# Fitting a minibinder to the 24 kD subunit of NADH:ubiquinone oxidoreductase

A phenylalanine sits on a helix of our target, its aromatic ring flanked by a small serine and a long arginine. The target is the 24 kD subunit of NADH:ubiquinone oxidoreductase from Bacillota, and the site spans this helical face and the neighboring strands.

Target: MLVIQICVGSSCFLRGSREVIETVEKLINHYRLDDVVVLKGSFCMEHCNDGVTLKIGDKTFTGVNRESITGLFEKEVFEQLYGVKNDEPDQHK

Starting minibinder, 87 residues: SPSEEEIEEVEELYDELAELFEEAIELVKNHPEYLRIVEEQKDFTEYLFDSFMNGGLLRIEPDDFEMLIEDNERFLEEMVEEVKARN

Structure prediction before any mutation:
């Protein structure tokens, strides 16, 4: 399971957090990732100055908002779930 | 998943917070901008509590929920104090 943590504290720009949460939930459903991705709300006081703080796996991202979350999700979640399989060794048929 | 004891503790704390939200709404009701902010925060905490109780996509550990409750209590005190200063 890949864990996405999002700060839900009042000081983390709650209107931005709610919109980010809603977008992440929509993306999980859209890509049918509900059996491999967990969205966890946590209380985090760090780095909530300019936007929403997200942790995807072991990586932390700050200043996340409505405009940036989709691109971040699509890049980081798929990279961490499936990696870049640049090449499998020569596959026979 | 939370134990039954953890669920009961969070539910009790949330009930207390919900009462504080109702009190704060009454104290700020004549200030539309503060009323809107408090009501939006109340709605968000209701969403978070429902997710905690019902196991939706969004999960919150009991300890984090307790900290969230304390954070919201402080938030409400600040909103009420701001309104009092403007009366």

Every structure and binding outcome here comes from computation, not experiment. Each mutant is built on the best design so far and compared with it. Mutations are always in the binder, and target residues are marked as such.

The binder's second helix lies against target Arg18, Ile21 and Glu25. Its following loop runs along target Leu39 to Gly41, and its third helix covers target Ser10 and Phe43.

## Around the target's serine

What happens with leucine 58 to methionine, leucine 68 to methionine and aspartate 71 to leucine?

Prediction: The complex is strongly destabilized, and no reliable placement emerges. Leucine cannot make Asp71's hydrogen bonds to target Ser10, a plausible cause, though the methionines also replace leucines that rest on the target's strand and Val8.

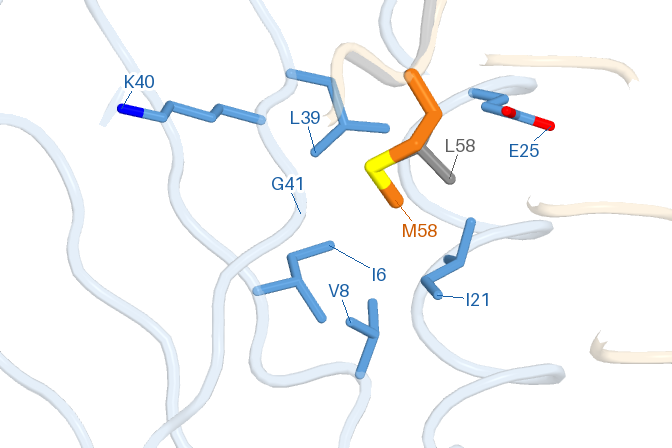
Leucine 58 to methionine near target Leu39 and Lys40, with the old side chain gray, the new one orange and target residues blue. The close-ups each come from a single predicted structure, whose polar contacts are dashed; the description keeps to bonds found in a majority of the models.

How about glutamine 41 to lysine with leucine 57 to isoleucine?

Prediction: The pair stabilizes the complex and becomes the best design so far. Gln41 only grazes target Ser10, whereas the longer lysine hydrogen-bonds to it and lies against target Phe13. Ile57 keeps target Glu25 and Ile28 and adds Leu39. Either mutation could be responsible.

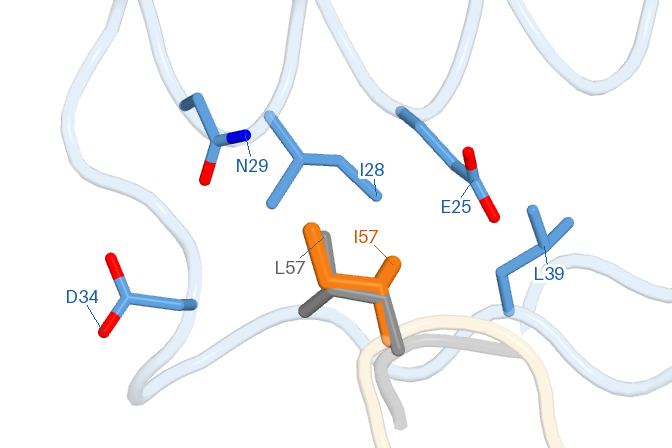
Leucine 57 to isoleucine beside target Glu25, Ile28 and Leu39.

Next, what of glutamate 40 to alanine, lysine 41 to asparagine and phenylalanine 75 to glutamine?

Prediction: This mutant is much less likely to bind. Ala40 and Asn41 touch target Phe13, but asparagine seems too short to reach target Ser10. Gln75 bonds to that serine instead, while giving up the ring's hydrophobic contact with target Leu14.

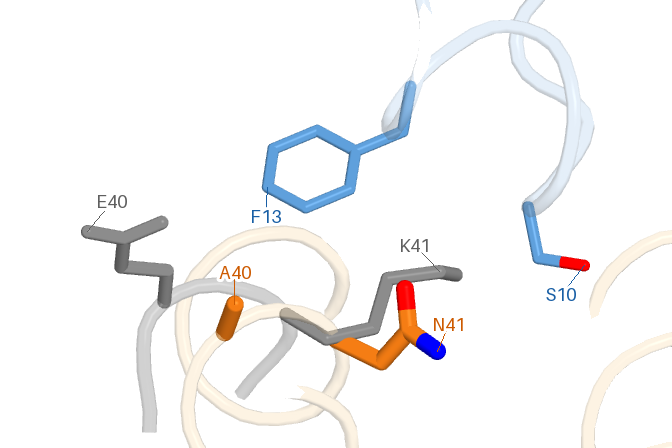
Lysine 41 to asparagine and glutamate 40 to alanine, with target Ser10 and Phe13.

Where do glutamate 40 to aspartate, leucine 58 to phenylalanine and aspartate 71 to lysine lead?

Prediction: The combination is very unfavorable. Residue 40 stays peripheral and Phe58 covers more target surface, but Lys71 and Lys41 both lose hold of target Ser10. Wider packing apparently cannot make up for that.

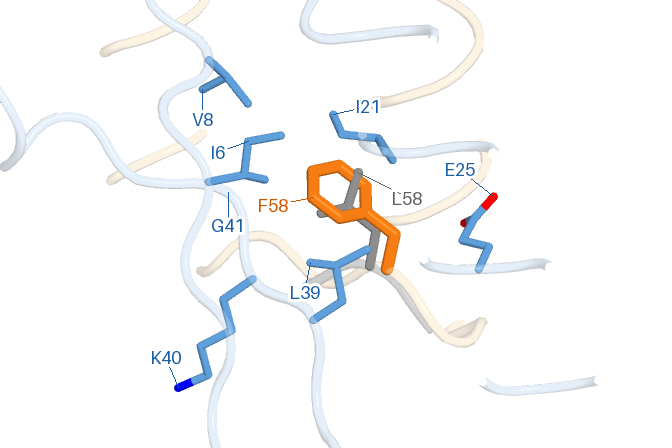
Leucine 58 to phenylalanine among target Ile21, Glu25 and Leu39 to Gly41.

## The second and third helices

What follows from phenylalanine 44 to tryptophan, tyrosine 47 to phenylalanine and phenylalanine 75 to serine?

Prediction: They destabilize the complex. Trp44 bonds to the backbone of target Val8 but leaves target Ile21. Phe47 lacks the hydroxyl that bonded to target Glu25, and little Ser75 drops out of the interface.

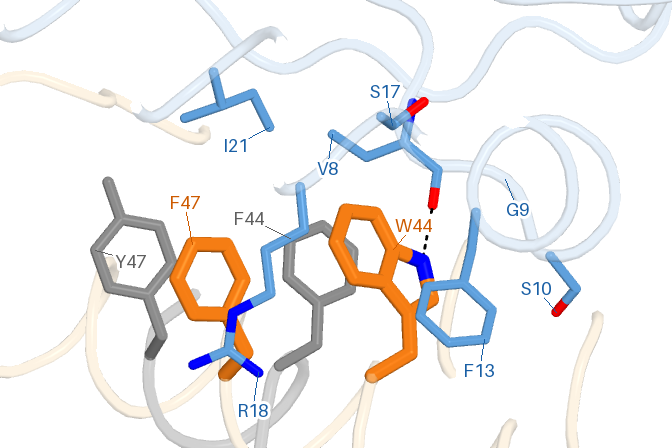
Phenylalanine 44 to tryptophan and tyrosine 47 to phenylalanine, near target Val8, Phe13, Arg18 and Ile21.

And aspartate 64 to glycine with aspartate 71 to tyrosine?

Prediction: Binding becomes far less likely, with no dependable arrangement of the complex. Glycine removes the side chain touching target Ser42 and may loosen the helix, while tyrosine may be too bulky beside target Ser10.

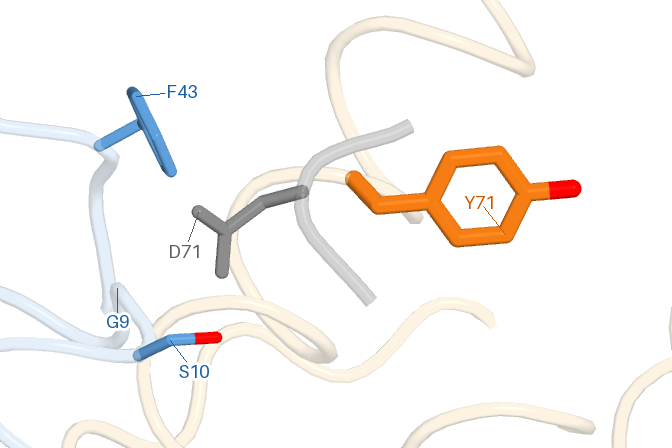
Aspartate 71 to tyrosine, overlaid on the earlier design's pose, with target Gly9, Ser10 and Phe43.

How do aspartate 43 to leucine, glutamate 61 to glutamine and aspartate 71 to valine fare?

Prediction: The complex is sharply destabilized. Residues 43 and 61 remain on the fringe, so suspicion falls on Val71, which still meets target Phe43 but has no polar group to offer target Ser10.

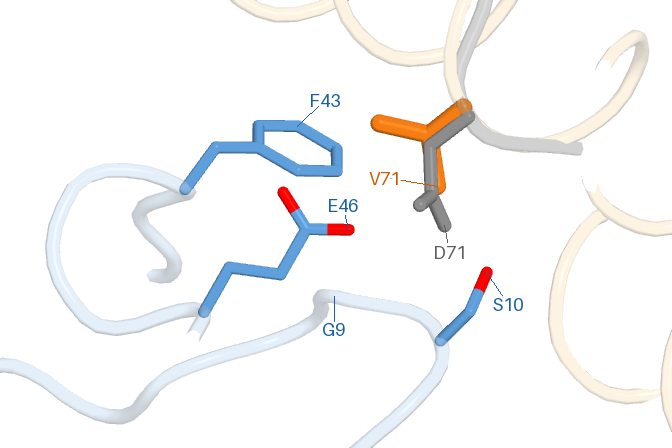
Aspartate 71 to valine next to target Ser10 and Phe43.

## The loop and its neighbors

What comes of arginine 59 to phenylalanine, isoleucine 60 to arginine and aspartate 64 to histidine?

Prediction: These are highly unfavorable, leaving the binder's position uncertain. In the parent, Arg59 pairs its backbone with target Leu39 and Gly41, and Ile60 rests on that glycine. A long, charged residue at 60 might disrupt this close approach.

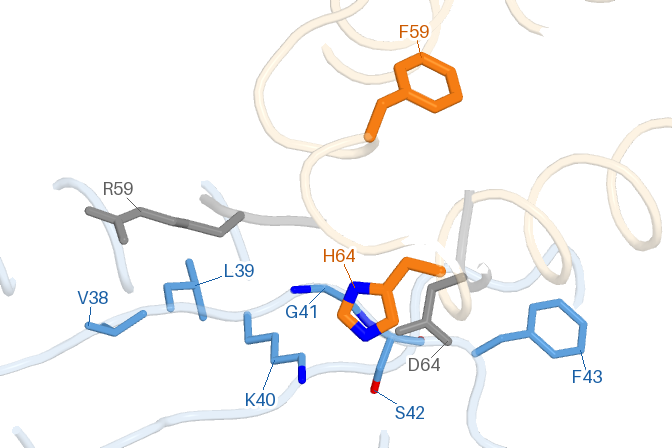
Aspartate 64 to histidine and arginine 59 to phenylalanine, overlaid on the earlier design's pose along target Val38 to Phe43.

What about isoleucine 37 to leucine, tyrosine 47 to isoleucine and glutamate 61 to methionine?

Prediction: The mutant is far less likely to bind. The binder shifts, and none of the new side chains keeps steady contact. Tyr47's bond to target Glu25 disappears, as does Lys41's to target Ser10, though the contacts do not reveal what triggers the shift.

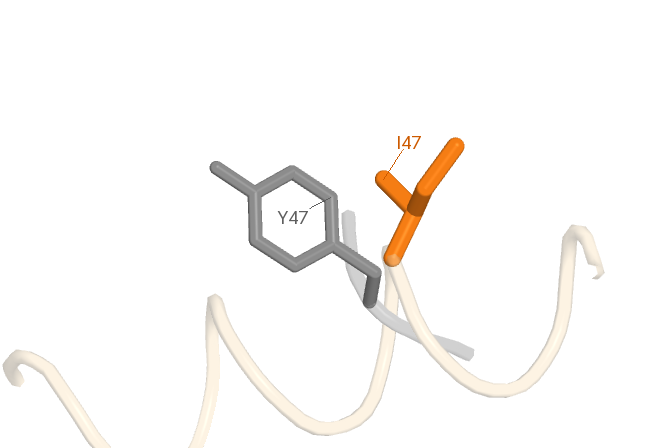
Tyrosine 47 to isoleucine, with the old binder overlaid on the new pose and no target residue near enough to draw.

## Facing the target's helix

What is the effect of phenylalanine 44 to leucine with glutamate 61 to tryptophan?

Prediction: The pair is unfavorable. Phe44 spans target Phe13, Arg18 and Ile21, while the smaller leucine retains only Phe13. Trp61 settles against target Lys40, seemingly too little compensation.

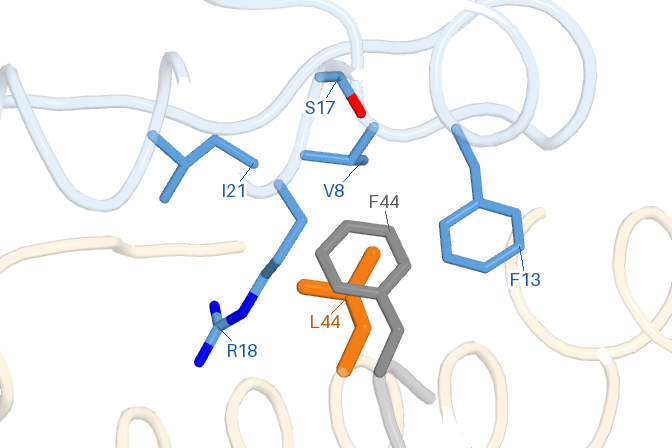
Phenylalanine 44 to leucine facing target Phe13, Arg18 and Ile21.

How does the design take isoleucine 37 to lysine, phenylalanine 44 to methionine and arginine 59 to glutamine?

Prediction: The complex is destabilized. Lys37 stays marginal and Gln59 preserves the backbone pairing. Flexible Met44 trades target Ile21 for Val8, and Lys41's bond to target Ser10 is lost, either of which may matter.

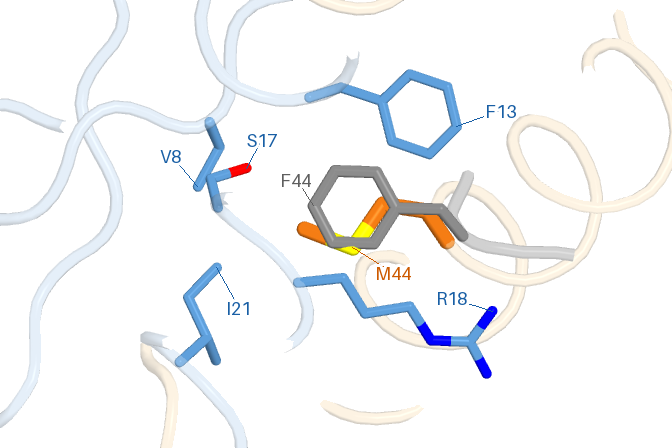
Phenylalanine 44 to methionine among target Val8, Phe13, Arg18 and Ile21.

What do tyrosine 47 to aspartate and methionine 67 to valine do?

Prediction: Binding is about unchanged, and neither is kept. Asp47 exchanges the hydrogen bond to target Glu25 for a salt bridge with target Arg18, perhaps an even swap. Val67 still touches target Phe43.

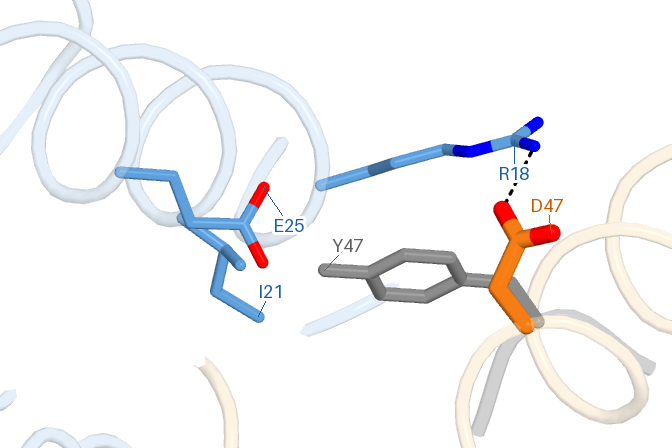
Tyrosine 47 to aspartate near target Arg18, Ile21 and Glu25.

And lysine 41 to arginine with phenylalanine 75 to alanine?

Prediction: This mutant is less likely to bind. Arginine keeps the charge and the contact with target Phe13, but misses target Ser10. Ala75 is too small to cover target Leu14, so both mutations give something up.

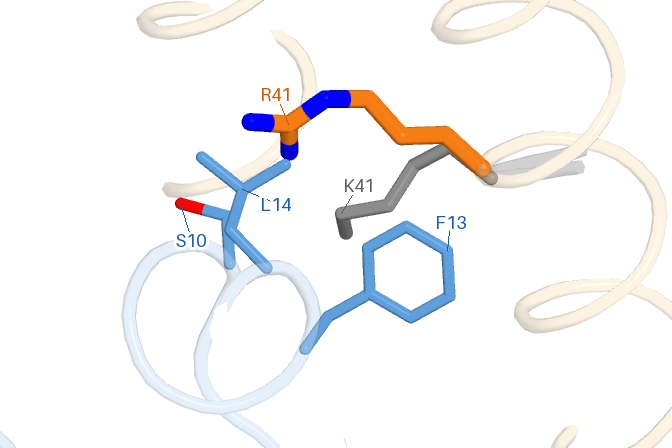
Lysine 41 to arginine beside target Ser10, Phe13 and Leu14.

## Between the target's helix and strands

What changes with leucine 58 to isoleucine and aspartate 64 to glutamine?

Prediction: The pair is essentially neutral and is not carried forward. Ile58 adds target Ile21 and Gly41 to its contact with Leu39, and Gln64 stays on target Ser42. Both preserve their chemical character, which may explain the tolerance.

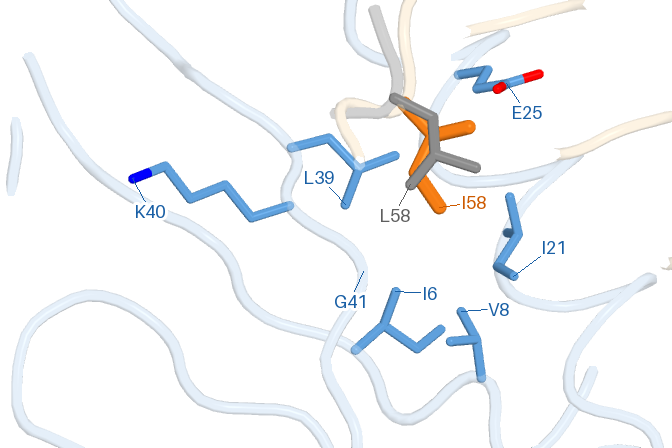
Leucine 58 to isoleucine near target Ile21, Leu39 and Gly41.

How does phenylalanine 44 to leucine behave alongside leucine 68 to arginine?

Prediction: Together they greatly destabilize the complex. Leu44 again keeps only target Phe13. Arg68 replaces hydrophobic packing on target Val8 with a bond to its backbone, and Asp71 loses its bond to target Ser10's backbone. The drop exceeds that of the earlier Leu44 mutant, suggesting that arginine fits poorly.

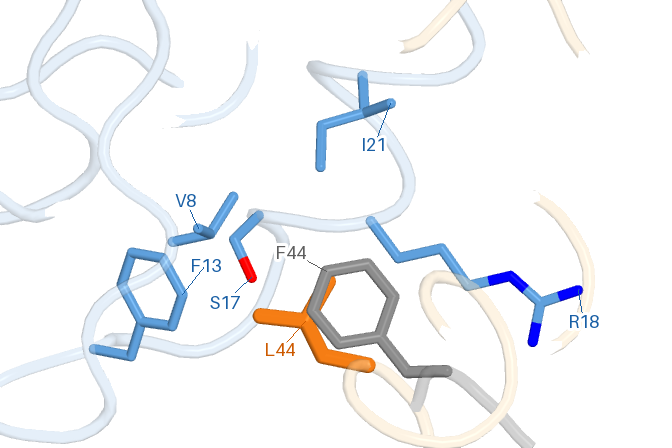
Phenylalanine 44 to leucine with target Val8, Phe13, Arg18 and Ile21.

What results from leucine 48 to phenylalanine, isoleucine 57 to tyrosine and aspartate 64 to serine?

Prediction: The outcome is strongly unfavorable, without a trustworthy binding geometry. Rings replace the aliphatic side chains on target Val8 and Leu39 and may crowd the interface. The shorter residue at 64 could also contribute.

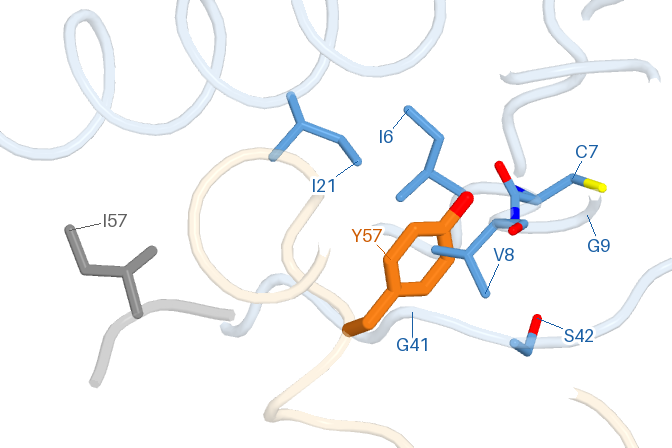
Isoleucine 57 to tyrosine, overlaid on the earlier design's pose, with target Val8, Ile21 and Gly41.

What about isoleucine 57 to valine, leucine 58 to alanine and aspartate 64 to phenylalanine?

Prediction: Binding is much less likely. The shortened loop residues largely let go of target Leu39, and Arg59 loses its backbone bond to target Gly41. Phe64 finds target Val8 and Phe43, but the loop's packing probably matters more.

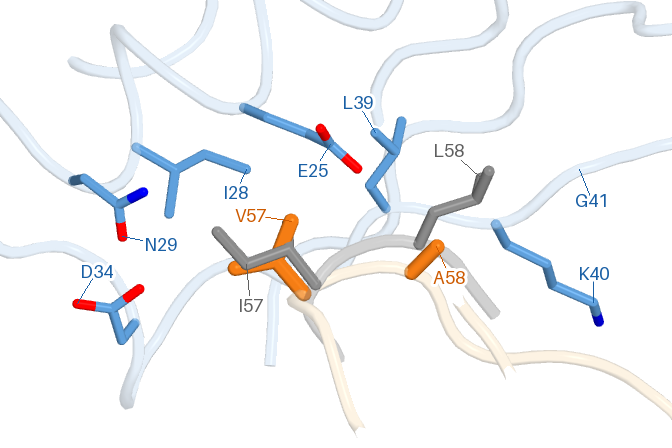
Isoleucine 57 to valine and leucine 58 to alanine, near target Glu25, Ile28 and Leu39.

How do alanine 24 to serine, tyrosine 47 to lysine and arginine 59 to glutamine turn out?

Prediction: They stabilize the complex and are kept. Lys47 turns the hydrogen bond with target Glu25 into a salt bridge. Residue 24 makes no lasting target contact and Gln59 keeps the backbone pairing, so lysine is the likeliest contributor, though it is not tested alone.

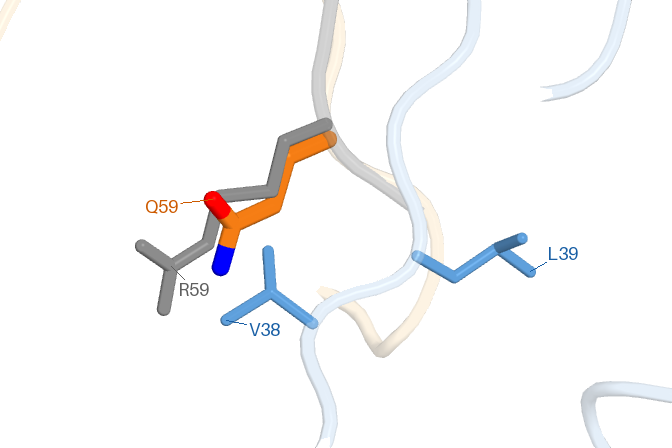
Arginine 59 to glutamine alongside target Val38 and Leu39.

## The whole interface

That mutant is the best overall, carrying Ser24, Lys41, Lys47, Ile57 and Gln59. It is predicted to bind far better than the start, with a confidently modelled interface.

Final design: SPSEEEIEEVEELYDELAELFEESIELVKNHPEYLRIVEEKKDFTEKLFDSFMNGGILQIEPDDFEMLIEDNERFLEEMVEEVKARN

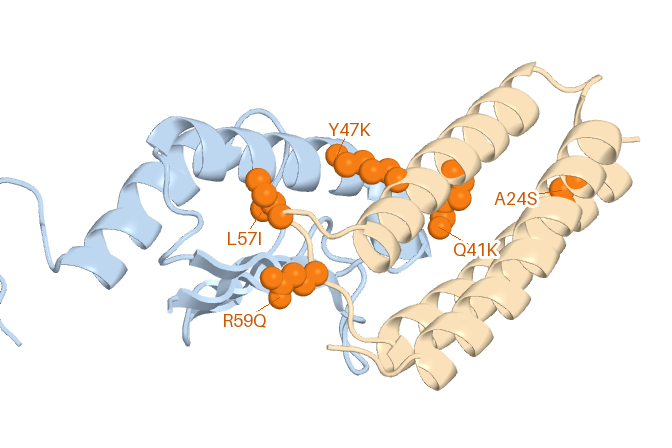
The final complex, with the target pale blue, the binder pale orange and side chains that differ from the start as orange spheres.

The predictions favor polar partners for target Ser10: aspartate at binder position 71 and lysine at 41. Every mutant replacing Asp71 is computed to be very unfavorable, although each carries other mutations. At 47 they favor lysine opposite target Glu25, with aspartate toward target Arg18 a tolerated alternative.

For packing, they favor Phe44 across target Phe13, Arg18 and Ile21, Phe75 on target Leu14, and Leu68 by target Val8. The loop appears to need isoleucine or leucine at 57 and 58, with Ile60 over target Gly41. Position 59 binds through its backbone and accepts arginine or glutamine, while 64 accepts aspartate or glutamine.

The predictions argue against shrinking those hydrophobic side chains, putting rings at 57 or 58, placing arginine at 60 or 68, and trading the hydrogen bonds to target Ser10 for extra packing.